# Shaping a nanobody against a CsbD-like protein

The starting design was a 120-residue nanobody set against a CsbD-like domain-containing protein from Guyparkeria. All structures and outcomes described here were predicted by computer, and none was measured in an experiment.

Target sequence, possibly one domain of the protein: MKWDHIAGNWRNFIGHAEEYWGRITGDEFAVIEGKKDELIGKIQRRYGVSEKEAREQVREFQRKMKEELGPGGLPKD

Starting binder: DVQLVESGGGLVQAGGSLGLSCAASGTISSKSEMGWYRQAPGKQREMVATSLPGGGTIYADSAKGRFTISRDNAKNTVYLQMNSLKPEDTAVYYCNYVAKRGSSSYADYWGQGTQVTVSS

A model of the two together, with the target as the first chain:
Amino acid sequence: MKWDHIAGNWRNFIGHAEEYWGRITGDEFAVIEGKKDELIGKIQRRYGVSEKEAREQVREFQRKMKEELGPGGLPKD
Amino acid sequence: DVQLVESGGGLVQAGGSLGLSCAASGTISSKSEMGWYRQAPGKQREMVATSLPGGGTIYADSAKGRFTISRDNAKNTVYLQMNSLKPEDTAVYYCNYVAKRGSSSYADYWGQGTQVTVSS
């Protein structure tokens, strides 16, 4: 699933994101507003990992969303 | 109210292996984040490996390629297989459980720790 699709529908994806990363709250995801670099930075700080590892975590999330919802899917309301 | 019990620590020679386990009980979720942290004397506690609720894993650079986190959701148990151990891995290893508190916060739960000592 492309990030532009997730970012353009960020409100629908917040619930999935907060279930994916236990150390990032729903309120923090709301502030991120689908900005990929802000999400990467938050992952780095909360898990103590490099930018490379944080980018890999975002790619894994995108892959999981594609598996669960299909390439252009949206989470249920 | 979460209780965590670690086991598997001990003394091992450099190059050796150890397996750690941690069982969670109490008010717990089957899709929780769990992980392993460690603290050596005079150092801050650091993340070693995390098992994400959705099945993903995160490793510290120092652990990557040598350590493997796994879990058995039916038993609410997380494992850390540690291979190619070095004296620098000597630390108390702590199991971690993360609980969300609504949309605004989370809480960490910690076990009492298990000592891992790697001799040269």

Numbering runs sequentially along each chain, without an antibody scheme. The binder surrounded target Arg23 with Glu33 from CDR1, Tyr37 from the framework, and Asn96, Val98, Tyr106 and Asp108 from CDR3. In CDR2, Thr50, Leu52 and Ile58 rested against target Tyr47.

## Around target Arg23 and Tyr47

With glutamate in place of binder Asp108, predicted binding was stronger than for the starting design. Both acids formed a salt bridge with target Arg23, and elsewhere binder Lys31 gained one with target Glu19. The local contacts did not explain an advantage for the longer side chain. The replacement was carried forward.

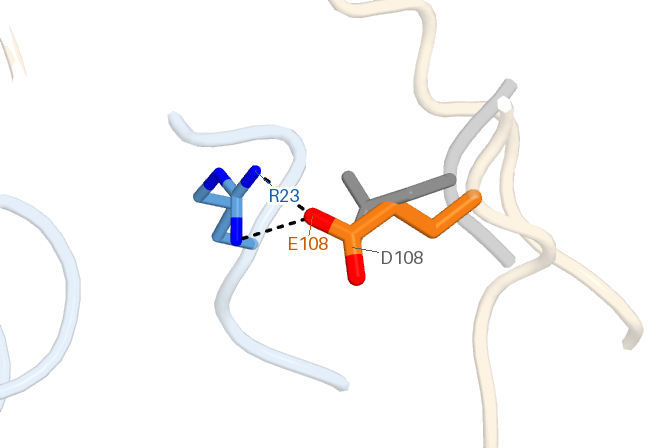
Glutamate (orange) in place of binder Asp108 (gray), beside target Arg23 (blue). Only one of the repeated predictions is pictured each time, with dashes for its possible hydrogen bonds; a bond that most other predictions lack is treated as absent in the text.

The next step put tryptophan in place of binder Thr50, serine in place of Thr57 and alanine in place of Ser105. The computed verdict was a greatly impaired binder, and it was discarded. Thr50 had leaned on target Tyr47, the Thr57 backbone had hydrogen-bonded to target Gln57, and Ser105 had grazed target Thr25. The variant could not be placed reliably. Bulky tryptophan may have crowded the interface, but its effect was not isolated.

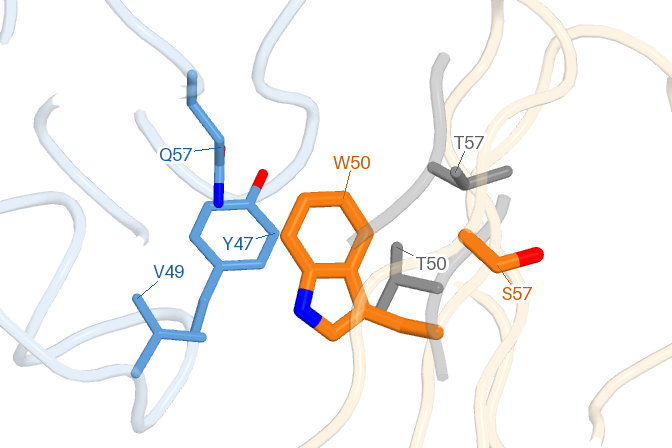
Tryptophan and serine in place of binder Thr50 and Thr57, with target Tyr47, Val49 and Gln57.

Introducing tyrosine in place of binder Glu33 sharply lowered predicted affinity. The glutamate had paired with target Arg23 and hydrogen-bonded to the target's Tyr47 and Gly22 backbone. With tyrosine, no dependable binding arrangement emerged. A large neutral ring probably could not reproduce that polar network, and Glu33 stayed.

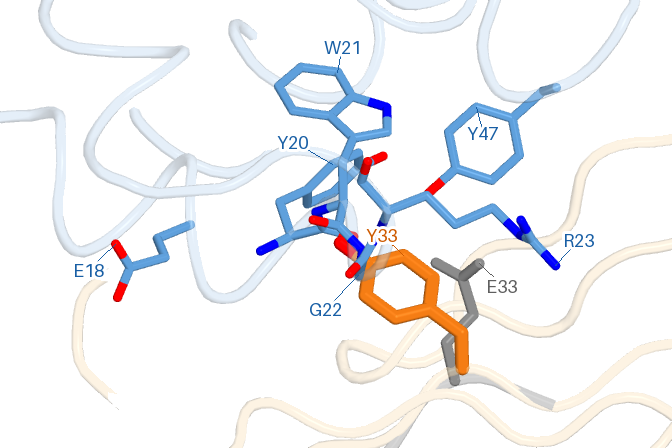
Tyrosine in place of binder Glu33, overlaid on the earlier pose, with target Gly22, Arg23 and Tyr47.

Against the best design so far, aspartates in place of binder Ser103 and Ser104, with glutamine in place of Glu108, likely lost on predicted binding. Ser103 had hydrogen-bonded to target Gly26 and Asp27, whereas Asp103 held no lasting contact. Position 104, previously marginal, now bonded to that stretch of backbone but brought negative charge near target Glu18 and Asp27. Gln108 reduced the salt bridge with target Arg23 to a hydrogen bond. Either electrostatic change could have hurt, and the set was dropped.

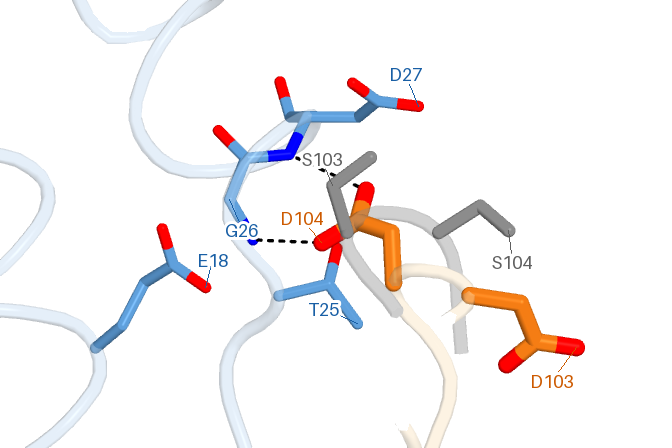
Aspartates in place of binder Ser103 and Ser104, with target Glu18, Gly26 and Asp27.

With proline in place of binder Glu33, serine in place of Thr50 and tyrosine in place of Ser105, the complex was expected to form far less readily. Its geometry became uncertain, so no new contacts could be read. Losing the Glu33 network was a plausible cause, although Thr50's packing against target Tyr47 and Ser105's light touch on target Thr25 were also at stake. None of these replacements was kept.

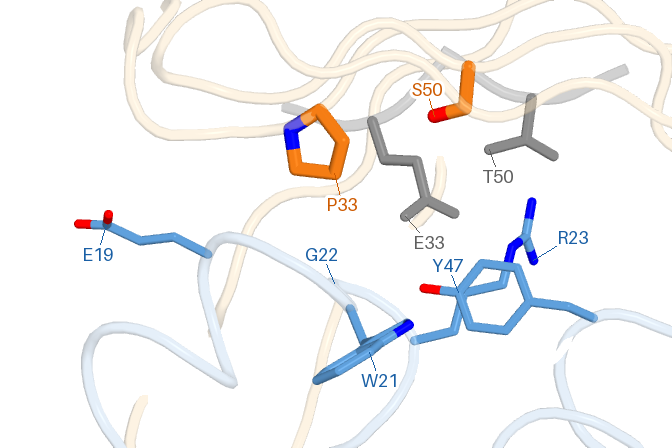
Proline and serine in place of binder Glu33 and Thr50, with target Gly22, Arg23 and Tyr47.

## The CDR3 and CDR2 surfaces

With leucine in place of binder Tyr106, modelled binding was stronger than for the best design so far. Tyrosine had lain against target Arg23, while leucine also reached Thr25. Binder Pro53 gained packing with target Gly22, as did binder Lys100 with target Thr25. The smaller side chain may have let the target loop settle closer. Leu106 was carried forward alongside Glu108.

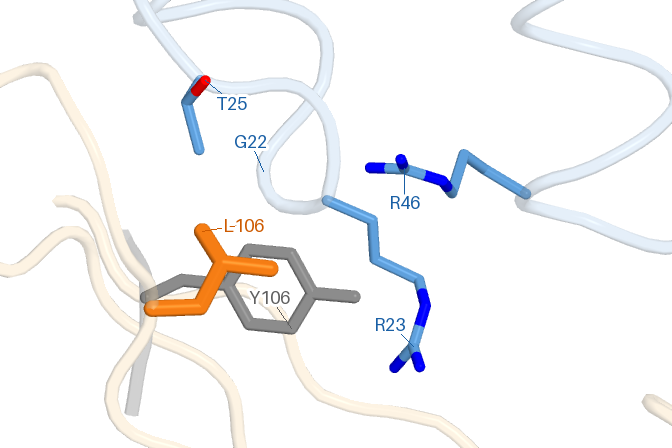
Leucine in place of binder Tyr106, with target Gly22, Arg23, Thr25 and Arg46.

For arginine in place of binder Leu52, the predicted verdict was an impaired binder. Leucine had nestled against target Tyr20, Trp21 and Tyr47. Arginine kept only Tyr20 and brought its positive charge near the target's Lys64. Binder Tyr37 and Met47 gained contacts with target Tyr47, but binder Lys31, Thr50 and Thr57 lost contacts. Reduced aromatic packing and charge repulsion probably outweighed the gains, and the variant was set aside.

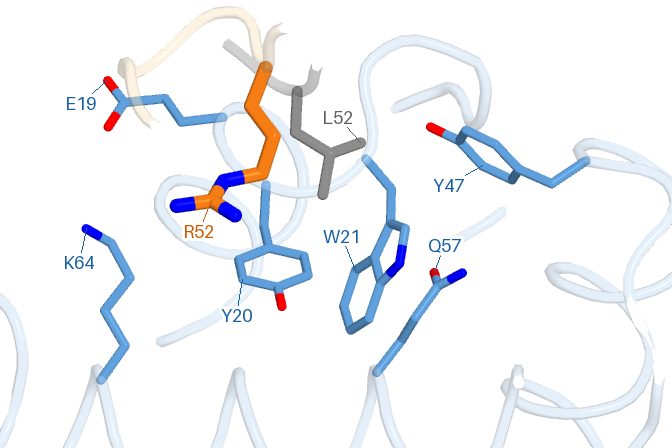
Arginine in place of binder Leu52, with target Tyr20, Trp21, Tyr47 and Lys64.

Introducing methionine in place of binder Leu52, threonine in place of Ser103 and asparagine in place of Ser105 greatly lowered computed affinity. Methionine retained target Tyr20 and Trp21 but missed Tyr47, while Thr103 and Asn105 behaved much like the serines. Hydrogen bonds from binder Thr57 to target Gln57 and from binder Lys100 to target Trp21 disappeared. These losses only partly explained so large a drop, and the set was rejected.

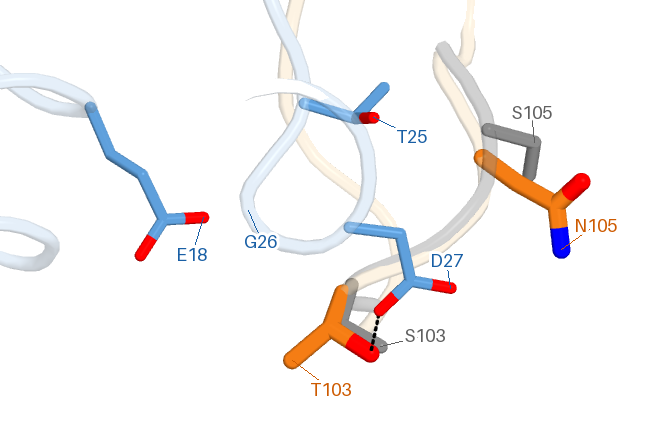
Threonine and asparagine in place of binder Ser103 and Ser105, with target Thr25, Gly26 and Asp27.

Against the best design so far, valine in place of binder Ile58 likely lost on modelled binding. Isoleucine had pressed against target Tyr47 and Gln57, whereas valine only skimmed Val49, Glu53 and Gln57. Despite contacts gained by binder Glu33 and Gly54, the shorter side chain seemed to leave this patch underfilled. The variant was not adopted.

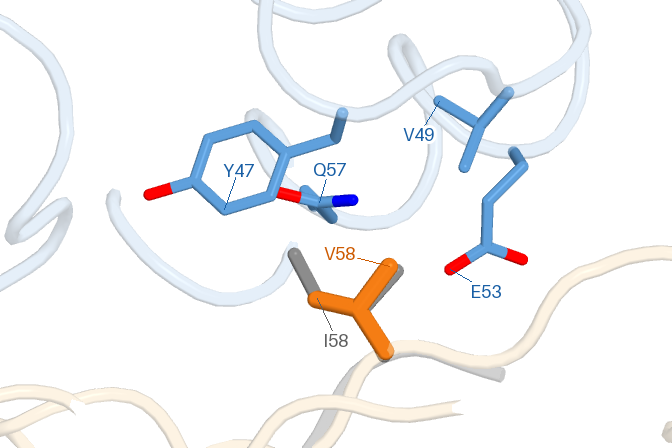
Valine in place of binder Ile58, with target Tyr47, Val49, Glu53 and Gln57.

Given aspartate in place of binder Ser105, the complex was predicted to form about as readily. Both residues merely brushed target Thr25, suggesting a peripheral position with room for a charge. Serine was retained.

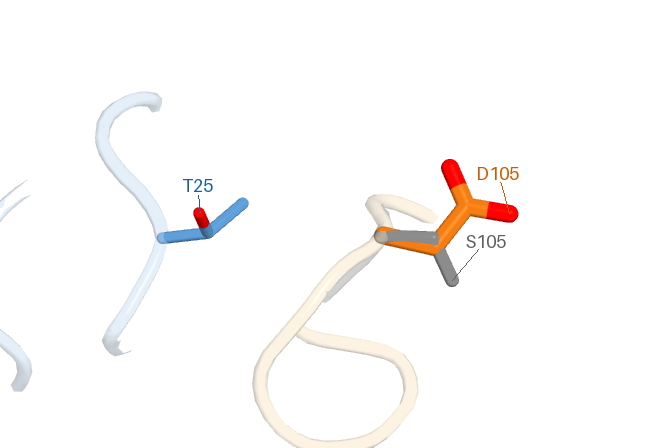
Aspartate in place of binder Ser105, with target Thr25.

With aspartate back in place of binder Glu108, predicted binding was about the same as for the best design so far. The salt bridge to target Arg23 persisted. Binder Ser103 gained a backbone hydrogen bond to target Thr25, while binder Lys31, Pro53 and Lys100 lost some packing. With Leu106 present, the acid's length apparently mattered little. The best design so far was unchanged.

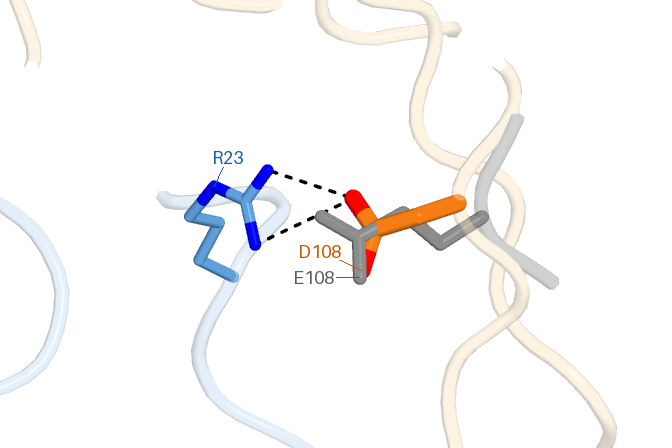
Aspartate in place of binder Glu108, with target Arg23.

The following step combined arginine in place of binder Leu52, valine in place of Ile58 and aspartate in place of Glu108. The computed verdict was an improved binder, and all three were carried forward, although none had helped alone.

Arg52 gave up leucine's contact with target Trp21 but lay against Tyr20 and Tyr47, hydrogen-bonding to Gln57 and the Tyr20 backbone. Val58 traded isoleucine's contact with target Tyr47 for Tyr20 and kept Gln57, while Asp108 still paired with target Arg23. Binder Tyr37 met target Tyr47, and binder Met47 bonded backbone to backbone with target Tyr47 and Gly48, though binder Lys31, Thr50 and Thr57 again lost contacts. The smaller valine may have made room for arginine to adopt a better orientation.

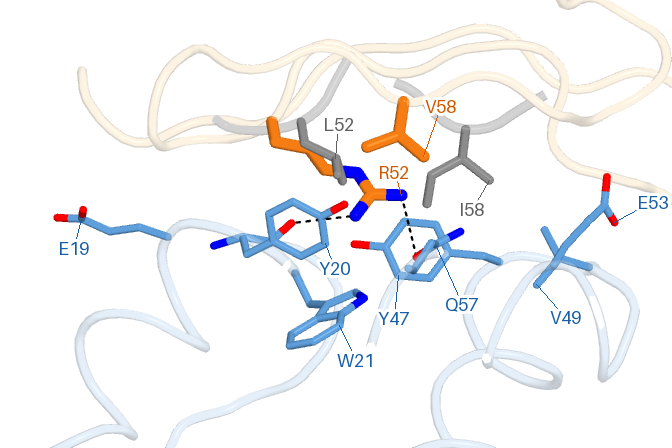
Arginine and valine in place of binder Leu52 and Ile58, with target Tyr20, Tyr47 and Gln57.

## Along the target from Glu18 to Thr25

Introducing serine in place of binder Lys100 left predicted affinity about the same. Lysine had formed a salt bridge with target Glu18 and hydrogen bonds to the backbone of Glu18, Trp21 and Ile24, while serine made no persistent contact. The contacts did not explain the tie, and lysine was kept.

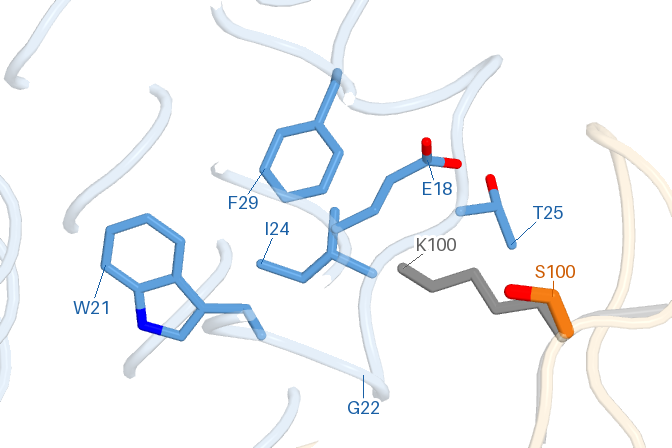
Serine in place of binder Lys100, with target Glu18, Trp21 and Ile24.

Against the best design so far, asparagine in place of binder Lys31, phenylalanine in place of Pro53 and glutamine in place of Leu106 likely lost heavily on computed binding. Lys31 had paired with target Glu19, Pro53 had sat against target Glu19 and Gly22, and Leu106 had covered target Arg23 and Thr25. No trustworthy placement was found for the variant, which was discarded. Charge, shape and polarity had changed together, so no single replacement could be blamed.

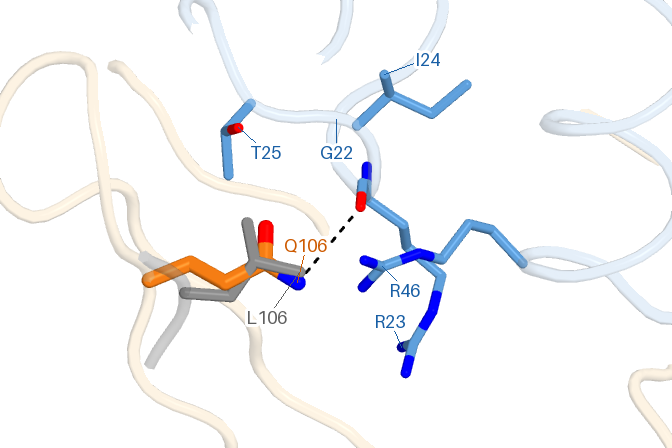
Glutamine in place of binder Leu106, with target Arg23, Ile24 and Thr25.

With isoleucine in place of binder Leu106, the complex was expected to form less readily. Isoleucine held target Arg23 but lost Thr25, and the backbone bond between binder Met47 and target Gly48 disappeared. Branching nearer the backbone probably suited the site less well, so leucine stayed.

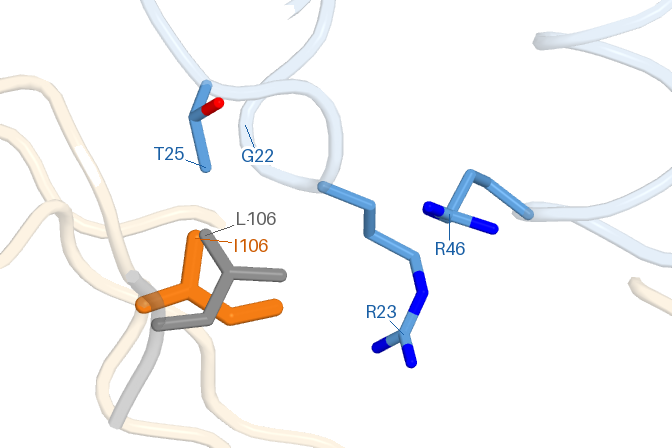
Isoleucine in place of binder Leu106, with target Arg23 and Thr25.

With methionine in place of binder Leu106, modelled binding was weaker than for the best design so far. Methionine touched target Arg23 and Ile24 instead of Arg23 and Thr25. Hydrophobic character alone seemed insufficient without leucine's shape, and the replacement was dropped.

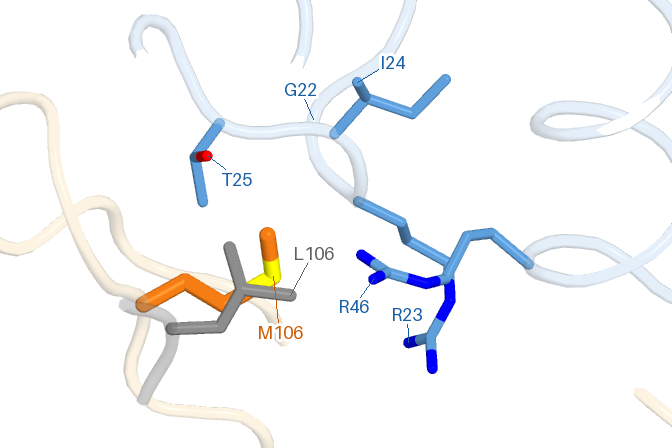
Methionine in place of binder Leu106, with target Arg23, Ile24 and Thr25.

## The whole interface

The best design overall carried arginine in place of Leu52, valine in place of Ile58 and leucine in place of Tyr106, with position 108 back at aspartate. Its interface was confidently modelled, and its predicted binding was far better than at the start.

Final binder: DVQLVESGGGLVQAGGSLGLSCAASGTISSKSEMGWYRQAPGKQREMVATSRPGGGTVYADSAKGRFTISRDNAKNTVYLQMNSLKPEDTAVYYCNYVAKRGSSSLADYWGQGTQVTVSS

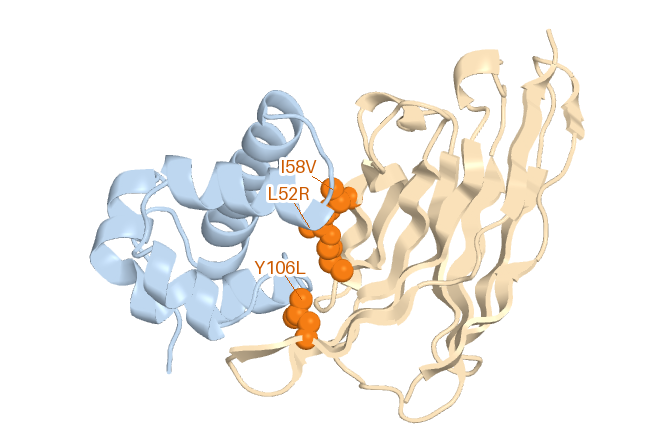
The final complex, with the target pale blue, the binder pale orange and side chains differing from the start as orange spheres.

The predictions favored a binder that enclosed target Arg23, with glutamate at binder position 33, either acid at 108, and leucine at 106 reaching target Thr25. Around target Tyr20, Tyr47 and Gln57, they favored binder Arg52 and Val58 together, as seen with Asp108, supported by framework Tyr37 and Met47. Serine at binder position 100 and aspartate at 105 were tolerated.

They disfavored tyrosine at binder position 33, tyrosine, isoleucine or methionine at 106, and either Arg52 or Val58 alone. Less certainly, since these came in combinations, they argued against bulky rings at binder positions 50 and 53, and against acids at 103 and 104 near the target's Glu18 and Asp27.